Mutational analysis of a nanobody designed against D-aminoacyl-tRNA deacylase

Target, D-aminoacyl-tRNA deacylase from Persephonella marina: MIAVIQRVNRSYVEVDGKVVGEIGKGLNILLGVVKGDTEEDIDKLIKKIPFLRIFEDENGKMNLSVIDIKGEALVISQFTLAGSVKKGRRPSFDNAEEPERAKELYQRFVERLSEYIPVKTGVFAAHMKVFIENDGPVTFIIDSKAL

Starting nanobody: QVQLVESGGGLVQAGGSLRLSCAASGRTRRLQLVGWFRQAPGKEREIVGAIRLSDGSTYYADSVRGRVTISRDYAQNTVYLQMNSLKPEDTAVYYCAATFADNNIRHLYEGQFFYWGQGTQVTVSS

In silico complex, binder last:
């Protein structure tokens, strides 16, 4: 399971010209579900993401988590994170999980993350416009299989 | 896991009232939103309204505004849809749905709800 995590001052998602999810200071999370992902892959990500010390303290040092700042998360499903461009310039998505299973694990991830911070979402499989005000910038890529 | 069970559907005369119930069980403690949806024959499923469980704030679709009320019994993990002044066009299968996401209740899509009940039939005769 692959997460792209961005520190934001603001992030939101539009569907059909309407804002369906919006956060202030916190994390924008793009989540990709790969074939063979299970609850164990969610466990690995949840042990890290809420506790990442990537927010600045009063001395300007990255010592605070999203929990410490009372921040929120916007979680967006992003199947293209399972994509490959190793051969040619046309992406292959053969390693992306089937949509129904991917939705189930995405929803389980959101449920688990919501135990720590407020969570907002886009609309699974919809055409989405995602606004991400990356603050820093600060971006992390976490692959549950590499943990 | 969360299970949702609707009840209170049935046959009612135009101008009548029904109260639908949505009983939630399982890991319900951090549920944020409960929505009511309906699907009439040959139509797409549409939102009726929603309640935010943290503060009791509600949203109602324009098609039912002024005729429905969503309330909760916190102690029994039950959300109610009170429907009044029922019309034949209110005939549908009614579904409750729940999510752990705290999205804006004024712009909800069915794709933002994680758990769904089986539905209960409401039939309004003229």
């Amino acid at each position: 399971m692959i997460a792209v995590i961005q520190r934001v001052n603001r992030s939101y998602v539009e569907v059909d010209g309407k804002v369906v999810g919006e956060i202030g200071k916190g994390l924008n999370i793009l989540l990709g579900v790969v074939k063979g992902d299970t609850e164990e892959d969610i466990d690995k990500l949840i042990k890290k993401i809420p506790f990442l010390r990537i927010f600045e303290d009063e001395n300007g040092k990255m010592n605070l988590s999203v929990i410490d700042i009372k921040g929120e998360a916007l979680v967006i499903s992003q199947f293209t994170l399972a994509g490959s461009v190793k051969k040619g310039r046309r992406p292959s998505f053969d390693n992306a999980e089937e949509p129904e299973r991917a939705k189930e694990l995405y929803q389980r991830f959101v449920e688990r993350l919501s135990e720590y911070i407020p969570v907002k979402t886009g609309v699974f499989a919809a055409h989405m416009k995602v606004f991400i005000e990356n603050d820093g910038p600060v971006t992390f890529i976490i692959d549950s299989k590499a943990l | 896991q969360v299970q949702l069970v609707e009840s209170g559907g049935g046959l009612v005369q135009a101008g009548g009232s029904l109260r639908l119930s949505c009983a939630a069980s399982g890991r319900t403690r951090r549920l944020q939103l409960v929505g009511w949806f309906r699907q009439a024959p040959g139509k797409e499923r549409e939102i009726v309204g929603a309640i935010r469980l943290s503060d009791g704030s509600t949203y109602y679709a324009d098609s039912v505004r002024g005729r429905v009320t969503i309330s909760r019994d916190y102690a029994q993990n039950t959300v109610y849809l009170q429907m009044n002044s029922l019309k034949p066009e209110d005939t549908a299968v009614y579904y409750c749905a729940a999510t752990f996401a705290d999205n804006n209740i004024r712009h909800l899509y069915e794709g933002q709800f994680f758990y769904w009940g089986q539905g209960t039939q409401v039939t309004v005769s003229s």

The site on the target comprised a helix (Gln107 to Glu115), the following strand and loop (Val119 to Val123), and a neighboring strand around Val20. The nanobody engaged it mainly through CDR3. Residues are numbered sequentially along each chain, not by an antibody scheme. No binding measurements were involved; every structure and outcome was computed. Each variant was compared with the template, the best design up to that point.

The first variant combined R27E in CDR1 with Y115K in CDR3. Arg27 had grazed target Glu111, and Tyr115 had hydrogen-bonded to it. Predicted binding was essentially unchanged, and the template was kept. Lys115 formed a salt bridge with Glu111, but Glu27 placed a like charge nearby, so the effects may have canceled.

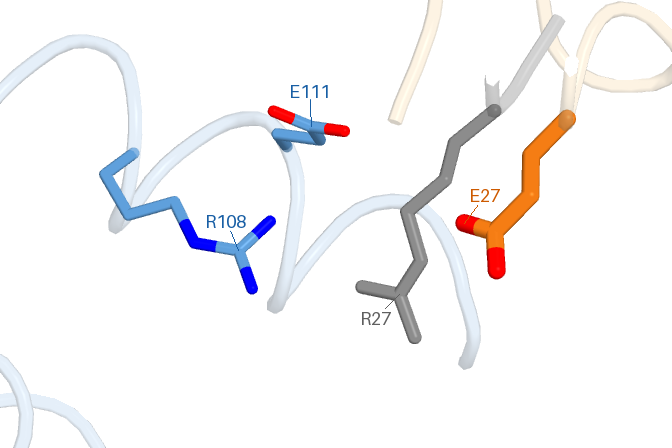
R27E beside target Arg108 and Glu111, with the old side chain in gray, the new one in orange and target residues in blue. These views use one predicted model apiece and draw its polar contacts as dashes; some don't hold up in repeat predictions, and the text doesn't count them.

Q32H replaced a CDR1 glutamine that had no consistent contact with the target. The mutation was expected to reduce affinity and was dropped. His32 made no lasting contact either, leaving the loss unexplained.

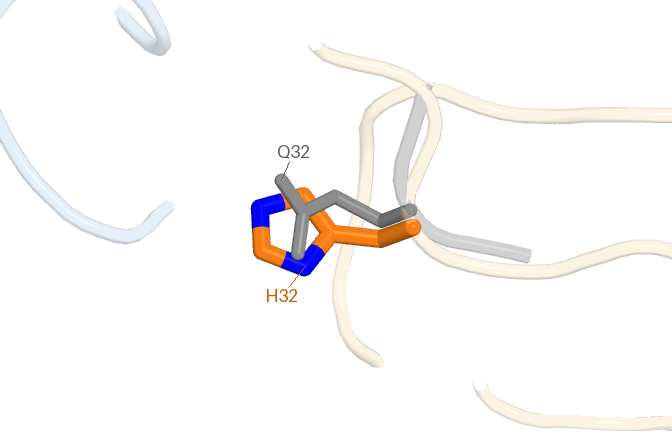
Q32H, with no target residue near enough to be drawn.

R30S and N103G were introduced together. Arg30 in CDR1 had rested against target Glu115. Asn103 in CDR3 had hydrogen-bonded to the backbone of target Val20 and Thr121, made a further bond to Thr121, and lain against Lys120. Predicted binding was much weaker, and the pair was rejected. Ser30 lost contact and Gly103 only brushed Val20, although binder Asp102 and Asn104 gained contacts. The missing asparagine bonds were a plausible cause, but this variant could not separate the mutations.

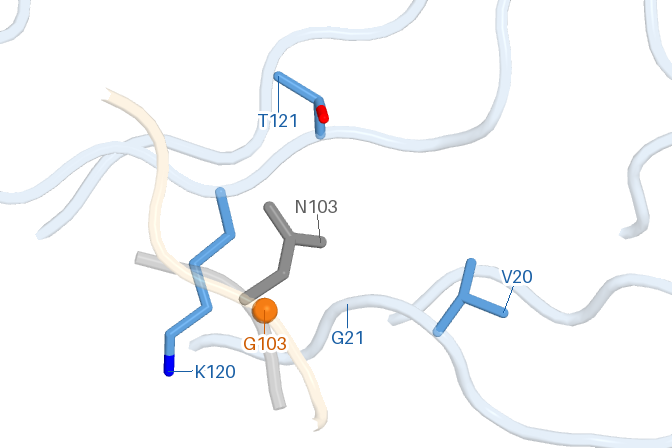
N103G with target Val20, Gly21, Lys120 and Thr121.

R30N was paired with H107Q in CDR3, altering the residues that lay against target Glu115 and Lys18, respectively. The combination was expected to enhance affinity and became the template. Asn30 lightly touched target Ser114 and Glu115, while binder Gln107 kept the Lys18 contact. No new interaction accounted for the gain, and neither mutation could be credited alone.

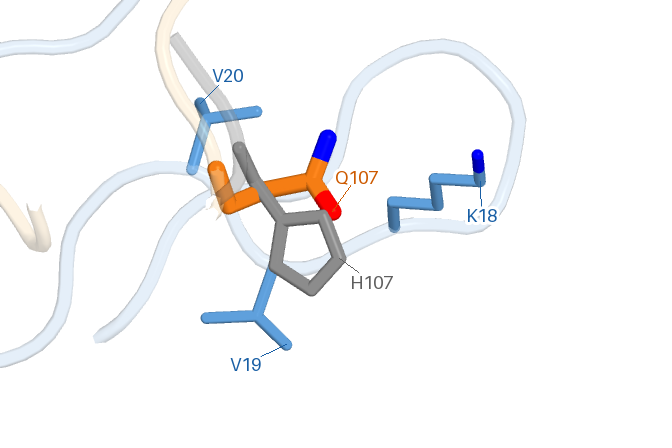
H107Q with target Lys18, Val19 and Val20.

F100M and F114M exchanged the CDR3 phenylalanines facing the target helix, where Phe100 contacted Glu111 and Phe114 contacted Gln107 and Val110. The predicted stability of the complex stayed about the same, so neither was retained. The methionines preserved those contacts, though binder Gln112 lost a hydrogen bond to the backbone of target Thr121. Flexible nonpolar side chains apparently covered the helix about as well as rings.

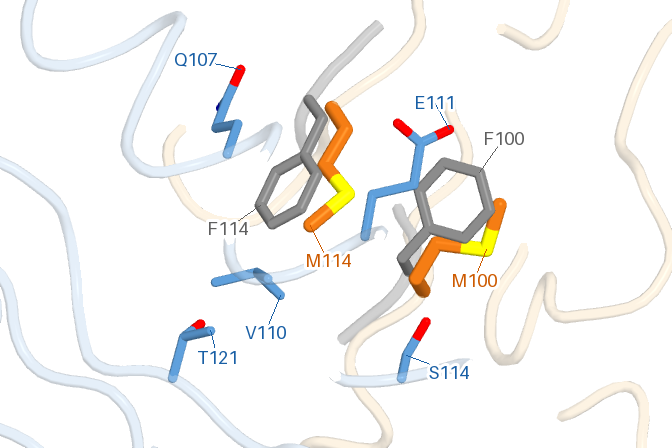
F114M and F100M with target Gln107, Val110, Glu111, Ser114 and Thr121.

N103G was then tested alone, removing the side chain that bonded to the target backbone at Val20 and Thr121 and leaned on Lys120. By the model, this variant was less likely to bind, and it was discarded. Gly103 made only glancing contact with Val20 and Lys120, and binder Gln112 lost its Thr121 bond. Binder Asp102 gained contact with Lys120, and Asn104 bonded to the target backbone at Val19 and Val20. These additions seemingly could not replace an amide linking both target strands.

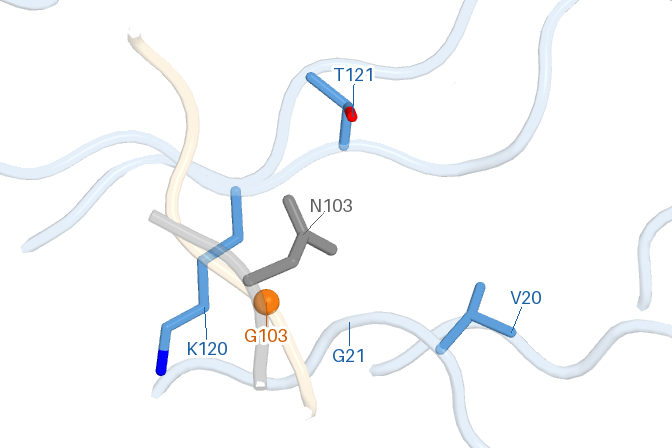
N103G with target Val20, Gly21, Lys120 and Thr121.

F100P substituted proline for the ring lying against target Glu111. Expected affinity hardly moved, and Phe100 stayed. Pro100 still reached Glu111, again suggesting that this contact did not require an aromatic group.

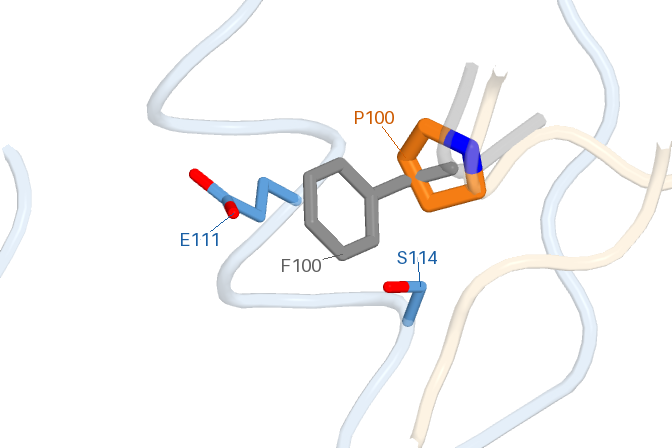
F100P with target Glu111 and Ser114.

Q112I replaced a CDR3 glutamine that hydrogen-bonded to the backbone of target Val20 and Thr121 and touched Val123. Predicted binding was stronger, and the variant became the template. Ile112 sat loosely against target Val20, Thr121 and Gly122. Binder Arg27 gained contact with target Arg108 but lost a salt bridge to Glu115, while binder Tyr109 and Tyr115 lost hydrogen bonds to target Val15 and Glu111, respectively. The contacts did not readily explain the improvement, though a nonpolar side chain may have been easier to bury near the target's valines.

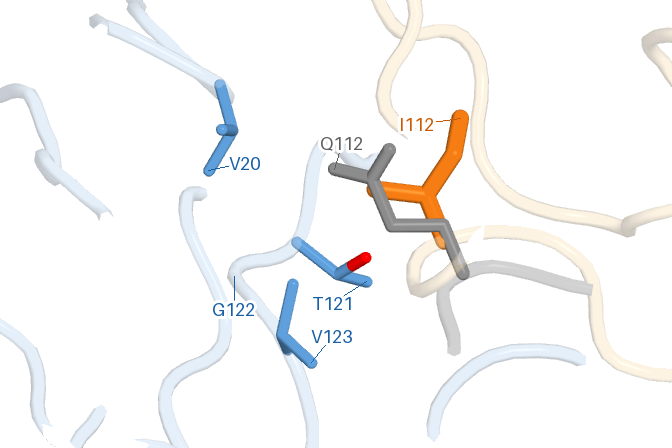
Q112I with target Val20, Thr121, Gly122 and Val123.

D102V altered a CDR3 residue whose backbone hydrogen-bonded to that of target Val119. It was predicted to destabilize the complex and was not kept. Val102 maintained that bond and added contacts with target Pro118 and Lys120, but binder Ala101 lost contact with target Thr121, as did Arg27 with Arg108. The branched side chain may have shifted the loop, or the aspartate's charge may have been useful near Lys120.

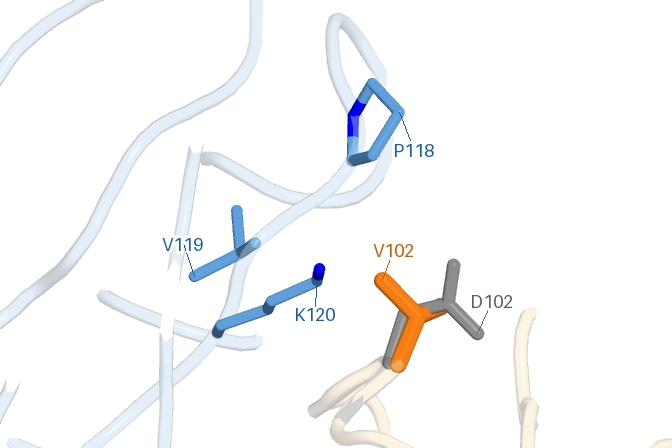
D102V with target Pro118, Val119 and Lys120.

Q107Y and Y109A were combined in CDR3. Binder Gln107 had skimmed target Val19, whereas Tyr109 had covered Val15, Val20 and Val123 and hydrogen-bonded to Asp16. The model found this variant about as likely to bind as the template, which was retained. Tyr107 lightly touched Val19 and Val20, and Ala109 kept only the Val20 contact. Either the ring at position 109 contributed little, or the new tyrosine compensated for it.

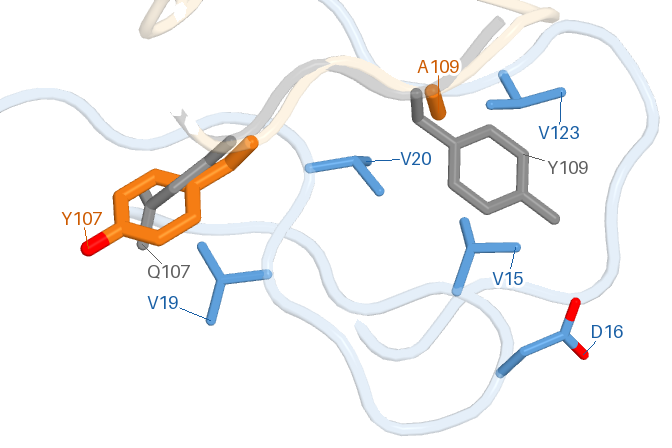
Y109A and Q107Y with target Val15, Asp16, Val19, Val20 and Val123.

N103Y put an aromatic ring in place of the asparagine bonded to the target backbone at Val20 and Thr121. A large reduction in affinity was predicted, and the mutation was rejected. The variant could not be placed reliably on the target. Tyrosine was probably too bulky here and unable to reproduce the amide's bonds.

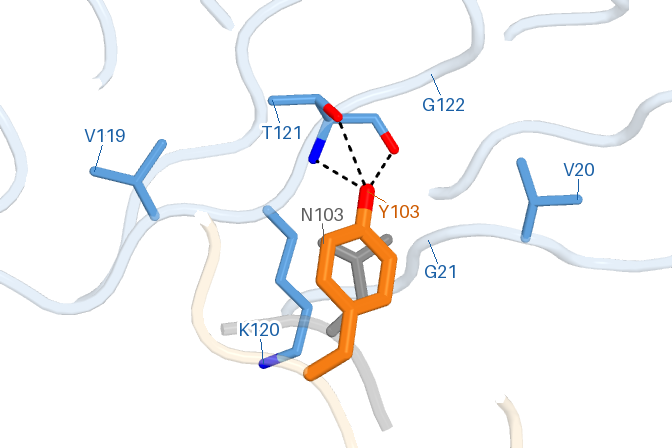
N103Y with target Val20, Gly21, Val119, Lys120, Thr121 and Gly122.

A101H enlarged a CDR3 residue that sat against target Thr121. The variant was far less likely to bind, by the model, and was set aside. Its binding orientation was uncertain, so new contacts could not be assigned. The close approach to Thr121 may have left no room for an imidazole ring.

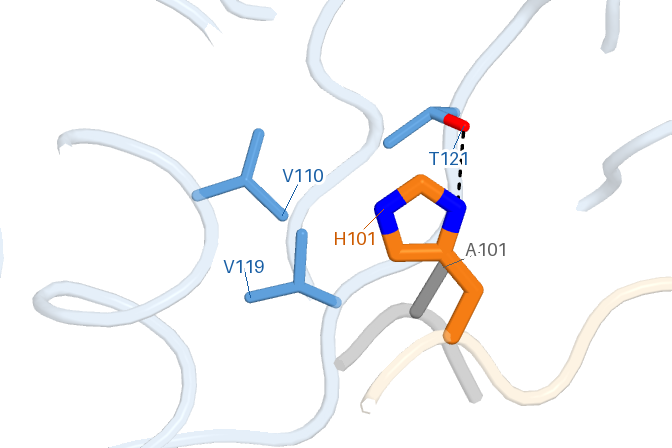
A101H with target Val110, Val119 and Thr121.

Y109I replaced the tyrosine that contacted target Val15, Val20 and Val123 and bonded to Asp16. This mutation was predicted to stabilize the complex and joined the template. Ile109 held on to Val20 and Val123 while giving up Val15 and Asp16. A branched aliphatic group may have fitted these valines better than the ring, while reaching Val123 as alanine had not.

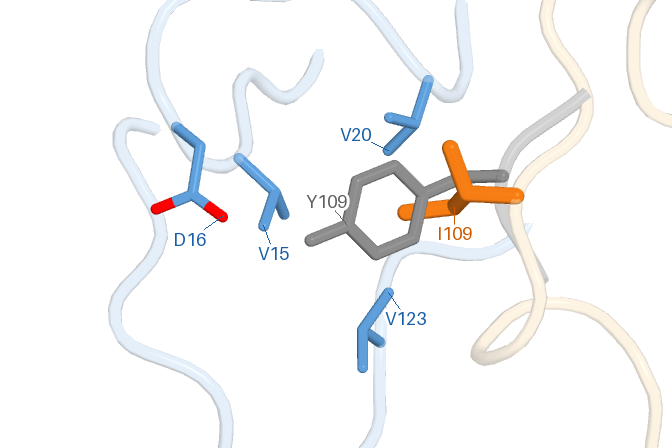
Y109I with target Val15, Asp16, Val20 and Val123.

A101D introduced a carboxylate where binder Ala101 met target Thr121. Predicted binding became much weaker, and alanine was retained. Asp101 contacted Lys120 and hydrogen-bonded to Thr121, including its backbone, and binder Arg27 gained contact with target Glu111. However, binder Asn103 lost its Thr121 backbone bond and its Lys120 contact. As with histidine, a larger polar group seemed poorly accommodated, here apparently at the expense of Asn103.

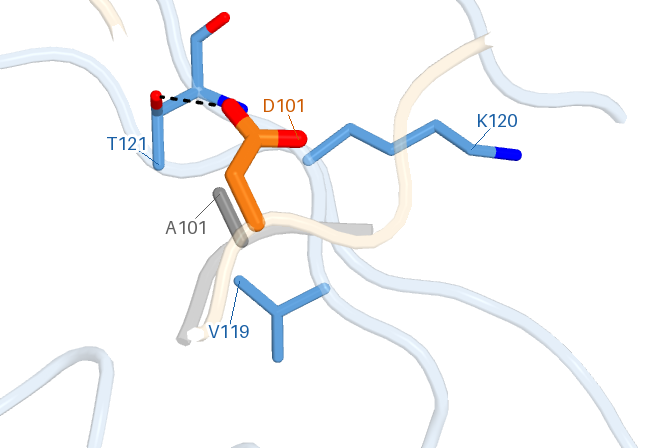
A101D with target Val119, Lys120 and Thr121.

F100T was combined with N103Y, changing the binder's contact with target Glu111 and its bonds to Val20 and Thr121. The pair was predicted to destabilize the complex severely and was dropped. No dependable binding geometry emerged. Because N103Y alone had behaved similarly in an earlier template, it probably sufficed to explain the loss, and the effect of Thr100 remained unknown.

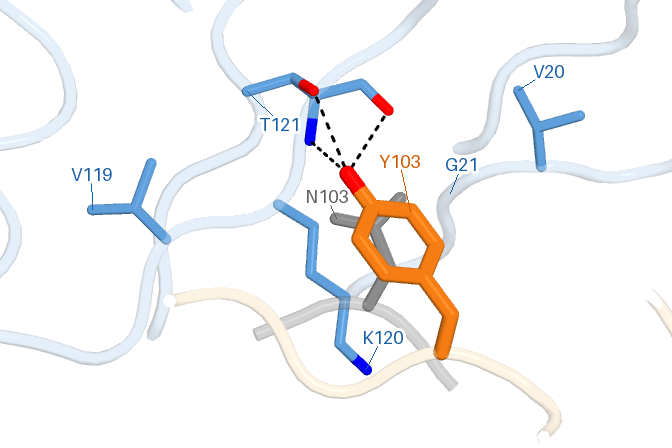
N103Y with target Val20, Gly21, Val119, Lys120 and Thr121.

N103R placed a long, positive side chain where asparagine had bridged target Val20 and Thr121 and touched Lys120. Affinity was expected to fall sharply, so the template stood. The arrangement of this complex was also uncertain. Arginine was probably too long to recreate the bridge, and its charge may have been unfavorable beside Lys120.

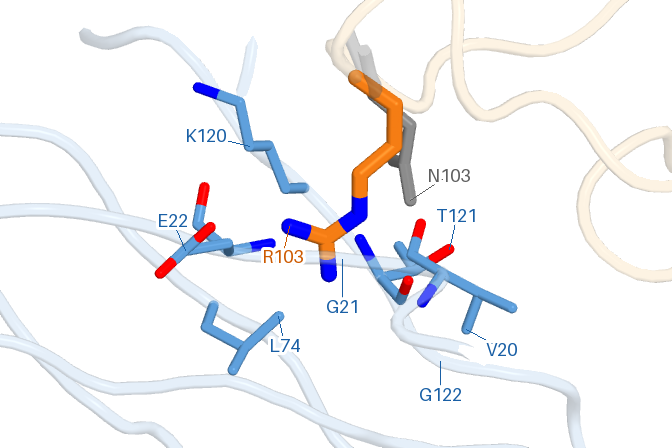
N103R laid onto the earlier design's pose, with target Val20, Gly21, Glu22, Leu74, Lys120, Thr121 and Gly122.

N30G removed a CDR1 side chain that only grazed target Ser114 and Glu115. Predicted binding was comparable, and Asn30 was kept. Gly30 had no persistent contact, suggesting that the asparagine added little directly.

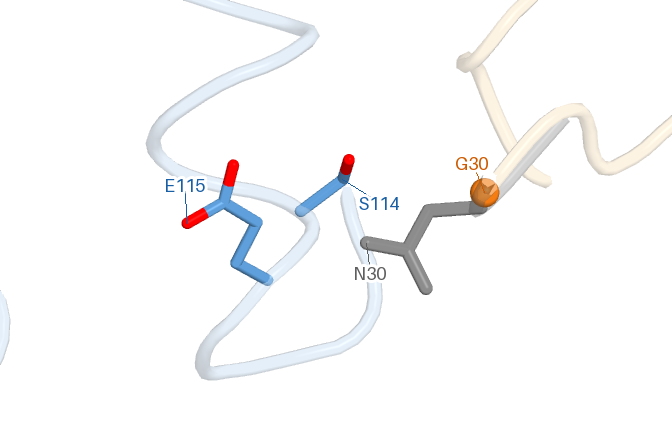
N30G with target Ser114 and Glu115.

The best design carried R30N, H107Q, Y109I and Q112I. Its interface was modelled with confidence, and its predicted binding was much stronger than that of the starting nanobody.

Final nanobody: QVQLVESGGGLVQAGGSLRLSCAASGRTRNLQLVGWFRQAPGKEREIVGAIRLSDGSTYYADSVRGRVTISRDYAQNTVYLQMNSLKPEDTAVYYCAATFADNNIRQLIEGIFFYWGQGTQVTVSS

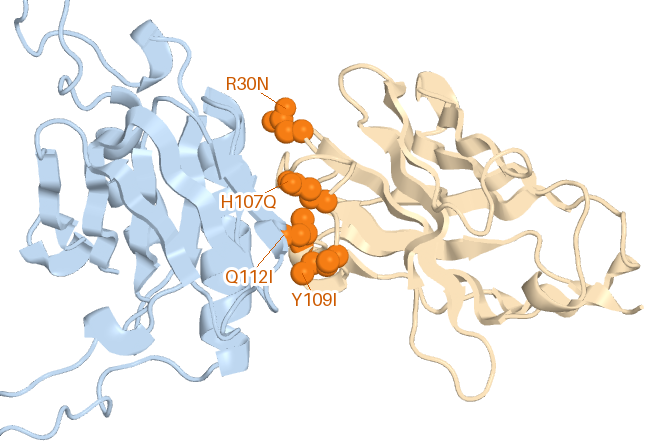
The final complex, with the target in pale blue, the binder in pale orange and side chains that differ from the start as orange spheres.

Overall, the predictions favored a closely fitted CDR3 core at binder positions 101 to 103. This meant a small alanine against target Thr121, aspartate rather than valine at 102 with its backbone bonded to target Val119, and an asparagine bridging the target backbone at Val20 and Thr121. Beside this core, they favored isoleucines at binder positions 109 and 112, on the nonpolar surface formed by target Val20 and Val123. The target helix was more permissive: binder positions 100 and 114 accepted methionine in place of phenylalanine, and 100 also accepted proline. Binder Arg27 formed a salt bridge with target Glu111 in the final model, but was not shown to be essential, and Asn30 and Gln107 were favored only as a pair. The predictions argued against bulk or charge at 101, glycine or large side chains at 103, and histidine at 32. They also gave no support to adding hydrogen bonds where these disturbed Asn103.